A binder for this site on Arabidopsis thaliana PLASTID MOVEMENT IMPAIRED 1 (PMI1) faces mixed chemistry. The target's strands expose backbone groups that need hydrogen-bond partners once water is displaced, while hydrophobic side chains lie close to charged glutamates and lysines. All structures and binding effects described here are predicted by computation, and none has been measured.

Target sequence: LVRIGMQKLSCLLSVEVVAAQNLPASMNGLRLGVCVRKKETKDGAVQTMPCRVSQGSADFEETLFIKCHVYYSPANGKGSPAKFEARPFLFYLFAVDAKELEFGRHVVDLSELIQESVEKMNYEGARVRQWDMNWGLSGKAKGGELALKLGFQI

Starting nanobody: EVQLVESGGGLVQPGGSLRLSCAASGFTISNSYTIGWVRRAPGKGEELVAHISGSNTYYSYANSVAGRFTISADISKNTAYLQMNSLRVEDTAVYYCARQSSSEDSFDYWGQGTLVTVSS

Predicted complex (target, then binder):
């Protein structure tokens, strides 16, 4: 797709999937995965290998990488900052052998991460390149959490 | 018939390098299929090493190999590669190339495996 008046930024999204933790005992023995996908399409997903829950934890210790593009309107000379088009990604934990189970979904918009990084550079001269996430799980996994580290490169 | 044929294994000293190849036939490496490298050491279960989509757009590494191993795919040759650098004794295993469709959560076709031995 070509966007009139916009430029294309090539990005590499990194997702270090650390663990799903504090899971109820009823989940021990299940094989879990974490999927990251573009929110708008069913193709263009990446997922971890299955990890078996032991003692309330699935320790994935796997880093996922997604090459993608973000369109933006450049900053102009009249003080308008660069504006980045939304690039949402969907994150969810799933059970390999019980796909009907749902544990909650989370959306992260890469454009917002890029915007935050640009703003910190403009005001503080520092780059923000990593976000530590600890998301509460729902459904059968209620009380548990998913630990991730997100980053991007240009 | 879907086939995956690994090559490039062997004996190497710690700190050395090897490049594994996975030649695919019976299907085309594409965004519909992820090609993965999975290893099995004696007495251990299967461990993901890395996997990559056919377009090189999506990929992953186990944290234990991140920074040392590089996965790639060459669609024109229908082949995936694993460049293994800074090898350690604990990398000793049989390395399997495997295929996974983008809609599935397990690998459906596996190669025969190639042995990598890291020993002084």
């Amino acid at each position: 797709l070509v966007r009139i008046g916009m430029q294309k930024l090539s990005c590499l999204l990194s997702v270090e999937v650390v663990a799903a933790q504090n899971l109820p005992a009823s989940m021990n023995g299940l094989r879990l995965g974490v999927c990251v996908r573009k929110k708008e399409t069913k193709d263009g997903a990446v997922q971890t290998m299955p990890c078996r829950v032991s003692q309330g934890s699935a320790d994935f210790e796997e880093t996922l990488f997604i090459k993608c593009h973000v369109y933006y309107s450049p900053a102009n000379g009249k003080g308008s900052p660069a504006k980045f088009e939304a690039r949402p990604f969907l994150f969810y934990l799933f059970a390999v052998d019980a796909k009907e189970l749902e544990f909650g979904r989370h959306v992260v918009d890469l454009s917002e991460l890029i915007q935050e990084s640009v703003e910190k550079m403009n005001y503080e001269g520092a780059r923000v390149r990593q976000w530590d996430m600890n998301w509460g799980l729902s459904g059968k996994a209620k009380g548990g959490e998913l630990a991730l580290k997100l980053g991007f490169q240009i | 018939e879907v086939q995956l044929v690994e090559s490039g294994g062997g004996l190497v000293q710690p700190g050395g390098s090897l490049r594994l190849s996975c030649a695919a036939s019976g299907f085309t490496i594409s965004n519909s299929y992820t090609i993965g490298w999975v290893r099995r050491a004696p007495g251990k279960g299967e461990e993901l090493v890395a996997h990559i989509s056919g377009s090189n757009t999506y990929y992953s590494y186990a944290n234990s190999v991140a920074g040392r191993f590089t996965i790639s795919a060459d669609i024109s040759k229908n082949t995936a590669y694993l460049q293994m650098n800074s090898l350690r004794v604990e990398d000793t295993a049989v390395y399997y190339c495997a295929r996974q469709s983008s809609s599935e959560d397990s690998f459906d076709y596996w190669g025969q495996g190639t042995l990598v031995t890291v020993s002084s």

Numbering runs sequentially along each chain and follows no antibody scheme. The starting nanobody uses its second binding loop, CDR2, and the adjoining framework to pair backbone to backbone with the target strand from Glu61 to Lys67. CDR3 reaches target Met49, Phe94, Val96 and Lys99. Each mutant is made from and compared with the baseline, the best design so far, and only an improvement is carried forward.

What does T34Y do in CDR1? The predicted effect is neutral. Binder Thr34 has no lasting target contact, whereas tyrosine rests against target Ala45 and hydrogen-bonds to its backbone. Binder Asn63 meanwhile loses its packing against target Glu16, which may offset the gain.

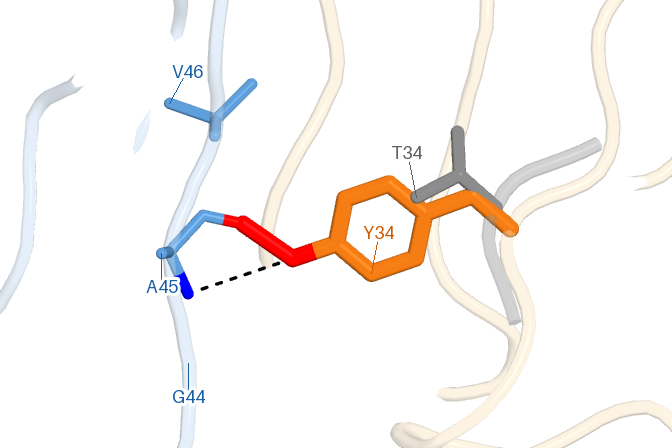
T34Y is shown with the old side chain in gray, the new one in orange, and target Gly44, Ala45 and Val46 in blue. Each close-up shows one of several predicted models, with close polar atoms joined by dashes; the text counts only contacts that most of the models share.

How does Y58L fare in CDR2? Its predicted effect is strongly negative. Binder Tyr58 lies against target Gly44, Ala45, Val46 and Ile66 and hydrogen-bonds to the Gly44 backbone. With leucine, the nanobody cannot be placed reliably on the target. A short, branched side chain may suit this patch poorly.

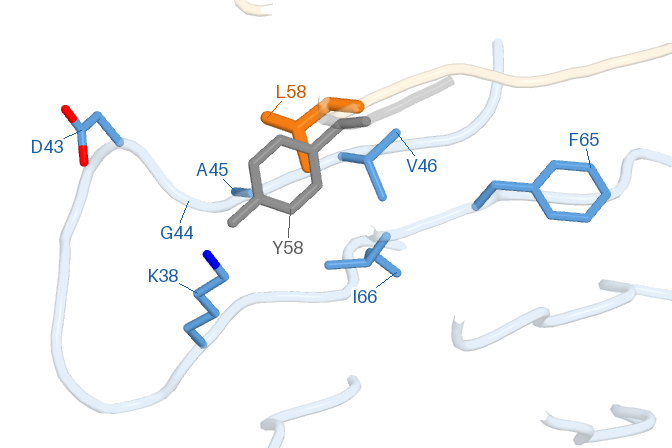
Y58L is shown with target residues including Gly44, Ala45, Val46 and Ile66.

What happens when T34S removes a methyl group from CDR1? The predicted effect is negative. Neither residue holds a target contact, so the cause is probably indirect. Hydrogen bonds from binder His51 to target Gln47 and from the binder Asn63 side chain to target Glu61 disappear, although Asn63 gains one to the backbone of target Thr63.

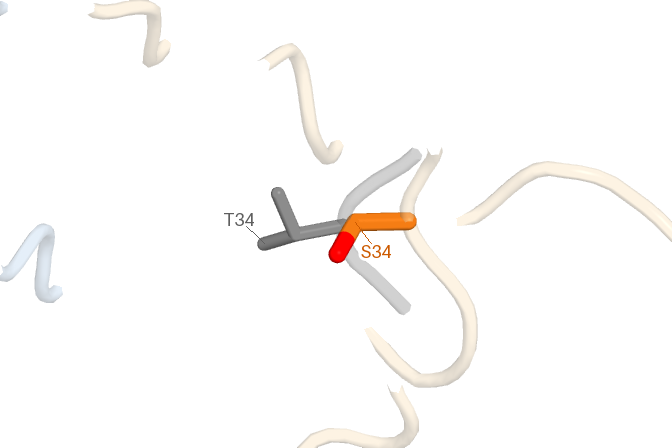
T34S is shown with no target residue near enough to draw.

What follows from S103D, which adds a carboxylate to CDR3? The predicted effect is large and negative. Binder Ser103 has no regular partner on the target, and the mutant yields no trustworthy model of the complex. The charge might disturb the loop, but the contacts offer no explanation.

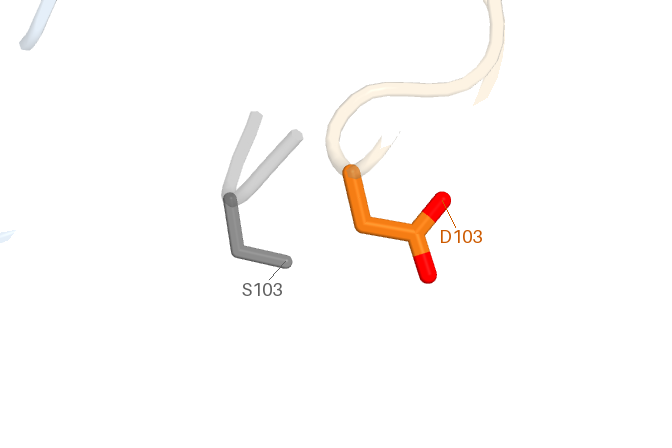
S103D appears without any nearby target residue.

How does T34W in CDR1 compare? Here the predicted effect is positive, and Trp34 enters the baseline. Where threonine had no stable contact, the indole packs against target Val46, and binder Asn63 adds a hydrogen bond to the backbone of target Thr63. The broad ring probably helps by reaching and covering the hydrophobic valine.

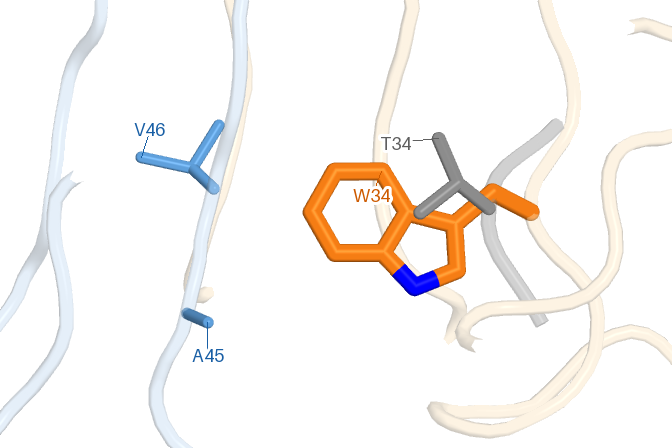
T34W is shown beside target Ala45 and Val46.

What comes of Y59F+S102P+D105F, spanning CDR2 and CDR3? The combination has a positive predicted effect, and all three mutations are kept. Binder Phe59 preserves the tyrosine's contacts with target Leu12, Phe65 and Lys67. Binder Pro102 gains a backbone hydrogen bond to target Gln47 that serine lacked. Binder position 105 gives up a hydrogen bond to target Gln47 and a salt bridge to Lys99, while its packing spreads from Val96 to include Gln47, Pro50 and Phe94. Covering this largely nonpolar patch may help, but no single mutation can be credited.

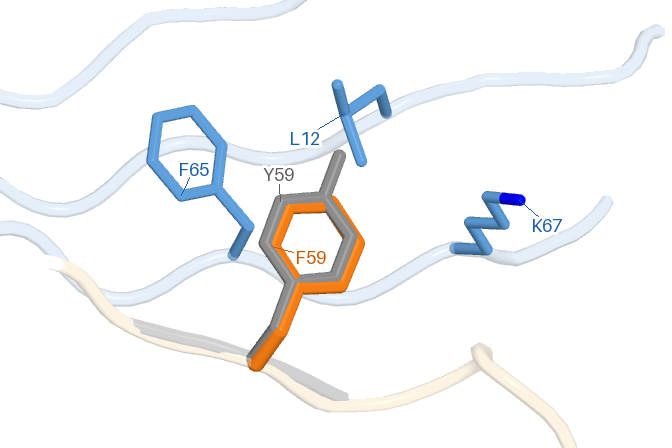
Y59F is shown with target Leu12, Phe65 and Lys67.

Does the CDR2 pair N56I+Y58L change the picture? The predicted effect is negative. Binder residue 56 only grazes target Lys67 in either form, and binder Leu58 meets the same four target residues as tyrosine. These contacts do not explain the decline, although the earlier Y58L result makes leucine the likelier cause.

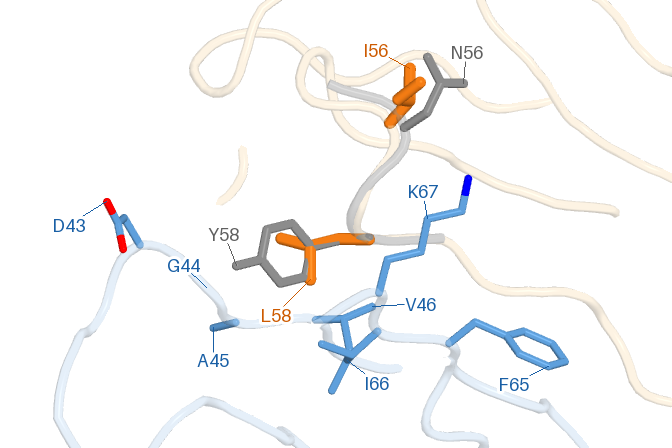
N56I+Y58L is shown with target residues including Gly44, Val46, Ile66 and Lys67.

What is the result of F59D in CDR2? A strongly negative effect is predicted. Binder Phe59 sits against target Leu12, Phe65 and Lys67 and pairs with the Phe65 backbone, whereas aspartate leaves no dependable bound arrangement. Replacing a ring with a small, charged group probably uncovers this hydrophobic surface and makes water costly to remove.

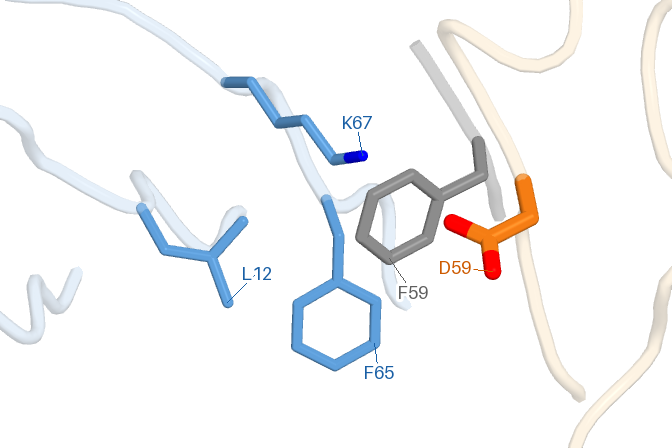
F59D is shown against target Leu12, Phe65 and Lys67.

Where does Y58M in CDR2 leave the design? The predicted effect is roughly neutral, so tyrosine stays. Methionine keeps target Gly44, Ala45 and Val46 but loses Ile66. Elsewhere, packing against target Lys67 and the hydrogen bond from binder Pro102 disappear, while binder Leu48 gains contact with target Glu62. An aromatic ring seems dispensable here, perhaps because flexible methionine adapts better than leucine.

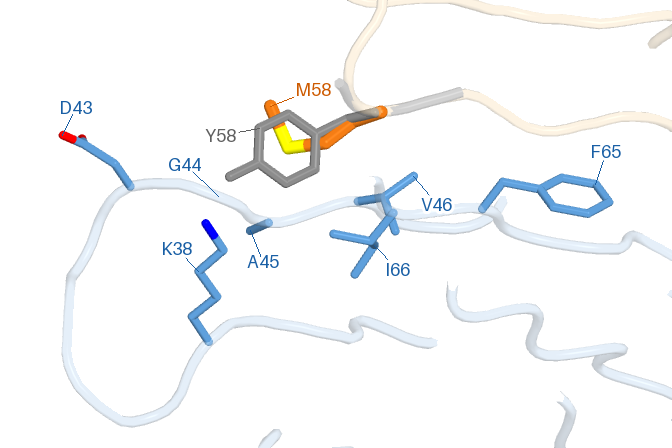
Y58M is shown with target residues including Gly44, Ala45, Val46 and Ile66.

How does N56S+Q100Y, in CDR2 and CDR3, perform? Its predicted effect is slightly positive, and both mutations join the baseline. Binder residue 56 still only brushes target Lys67. Binder Gln100 scarcely reached target Met49, whereas tyrosine packs against it, though binder Phe105 loses target Pro50. Aromatic rings pair well with methionine, a plausible source of the gain, but the two mutations are not tested separately.

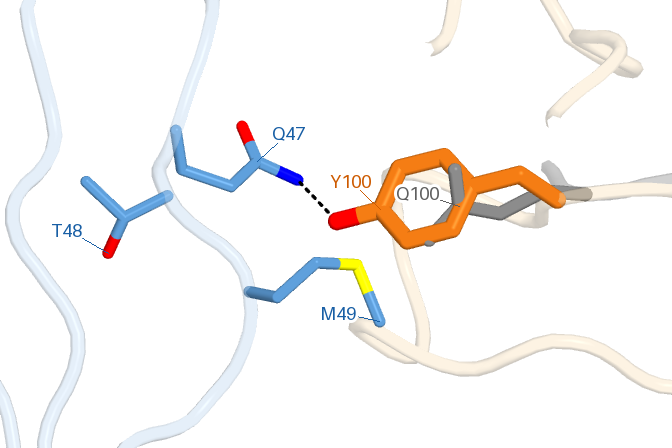
Q100Y is shown near target Gln47, Thr48 and Met49.

What happens when F105A shortens a CDR3 side chain? Essentially no change is predicted, and the baseline keeps Phe105. Its ring currently covers target Gln47, Phe94, Val96 and Lys99, while alanine merely skims Gln47 and Pro50. Binder Tyr100 loses its packing and Pro102 its hydrogen bond, while binder Ser56 gains a backbone hydrogen bond to target Lys67. The ring apparently contributes less than its contacts suggest.

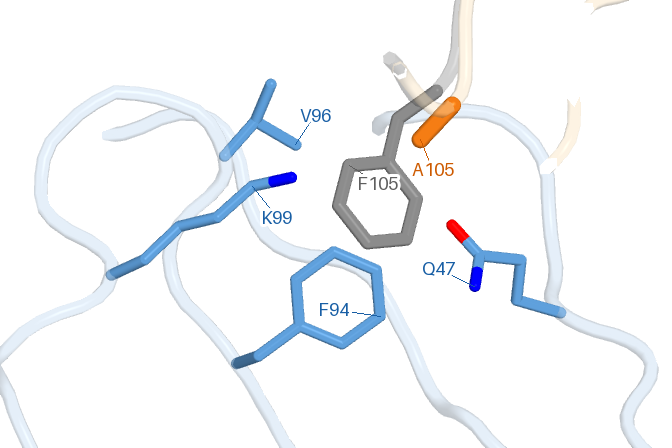
F105A is shown with target Gln47, Phe94, Val96 and Lys99.

What does H51S do in CDR2? The effect is predicted to be negative. Binder His51 lightly touches target Gln47 and Glu62, and serine holds neither. Binder Leu48 loses its packing against target Glu62 and binder Asn63 its bond to the target Thr63 backbone, although binder Tyr58 gains one to the backbone of target Asp43. Serine may be too short to fill this space.

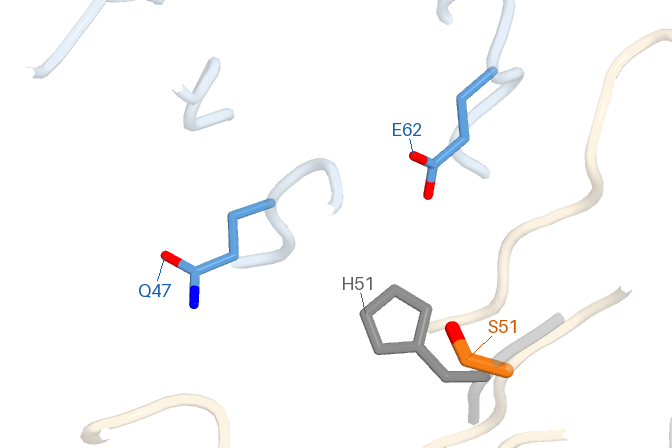
H51S is shown beside target Gln47 and Glu62.

And what of H51R at the same position? The predicted effect is positive, and Arg51 is carried forward. In place of histidine's glancing contacts, arginine forms a salt bridge with target Glu62, hydrogen-bonds to the Gln47 backbone and lies against Met49. Binder Phe105 also regains target Pro50. Arginine's length and charge probably work together, bringing a positive group to the acid while covering the methionine.

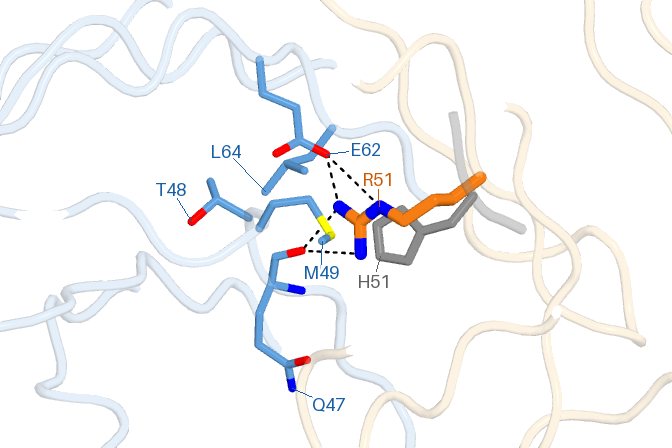
H51R is shown with target residues including Gln47, Met49 and Glu62.

How does W34I in CDR1 turn out? It has a negative predicted effect. Isoleucine loses the tryptophan's contact with target Val46 and finds no replacement. Binder Tyr58 also stops packing against target Gly44 and Ala45, and binder Thr57 against target Lys67, though binder Ser56 gains a backbone hydrogen bond to that lysine. Hydrophobicity without reach appears insufficient.

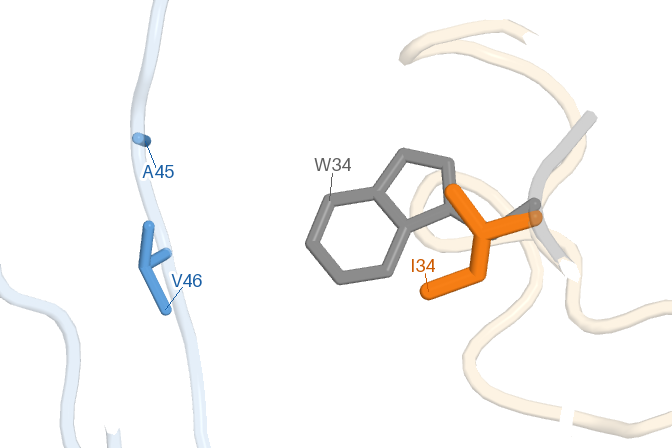
W34I is shown near target Ala45 and Val46.

What does T57Y+F59Y bring to CDR2? The predicted effect is neutral, leaving the baseline unchanged. Binder Tyr57 keeps the backbone pairing and packing with target Lys67, and binder Tyr59 repeats the phenylalanine's contacts. Binder Tyr58 loses its packing against target Ala45. Backbone pairing can accommodate different side chains, which may explain the tolerance.

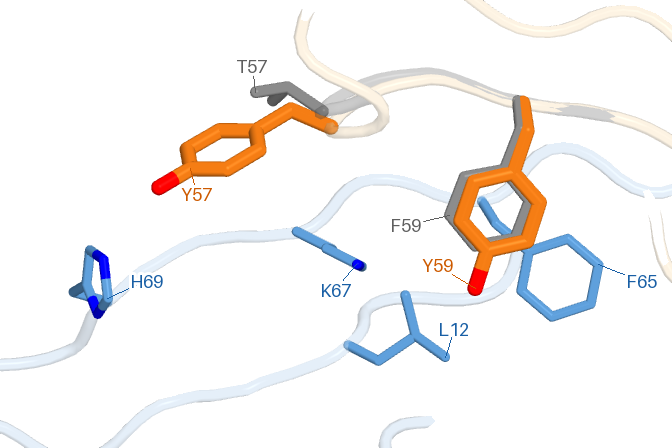
T57Y+F59Y is shown with target Leu12, Phe65, Lys67 and His69.

The best design overall carries T34W+H51R+N56S+Y59F+Q100Y+S102P+D105F, and its predicted effect relative to the start is strongly positive, with a confidently modelled interface.

Final nanobody: EVQLVESGGGLVQPGGSLRLSCAASGFTISNSYWIGWVRRAPGKGEELVARISGSSTYFSYANSVAGRFTISADISKNTAYLQMNSLRVEDTAVYYCARYSPSEFSFDYWGQGTLVTVSS

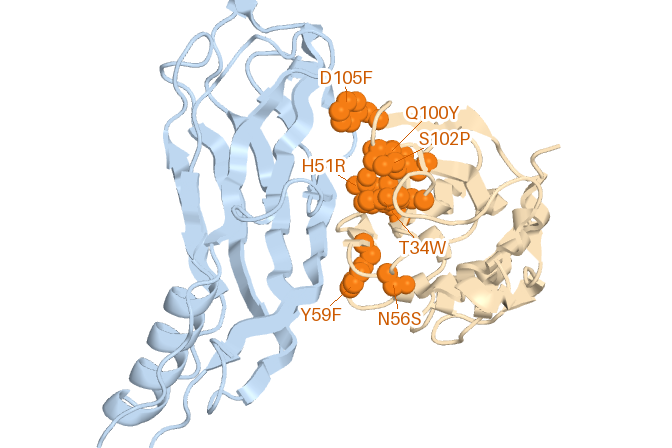
The final complex has the target in pale blue, the binder in pale orange, and side chains that differ from the start as orange spheres.

For this target, the predictions favor a binder whose residues 57, 59, 61 and 63 pair with the backbone of target Lys67, Phe65, Thr63 and Glu61. Binder Ser60 and Asn63 add hydrogen bonds to target glutamates, though neither is varied here. Around this strand, the favored binder side chains are phenylalanine or tyrosine at 59 over target Leu12 and Phe65, tyrosine or methionine at 58 beside target Gly44 to Val46, tryptophan at 34 to reach target Val46, and arginine at 51 to meet target Glu62. Binder Tyr100 against target Met49 may add a little, while a ring at binder position 105 appears optional. The predictions disfavor aspartate at binder positions 59 and 103, leucine at 58, serine at 34 or 51, and isoleucine in place of Trp34.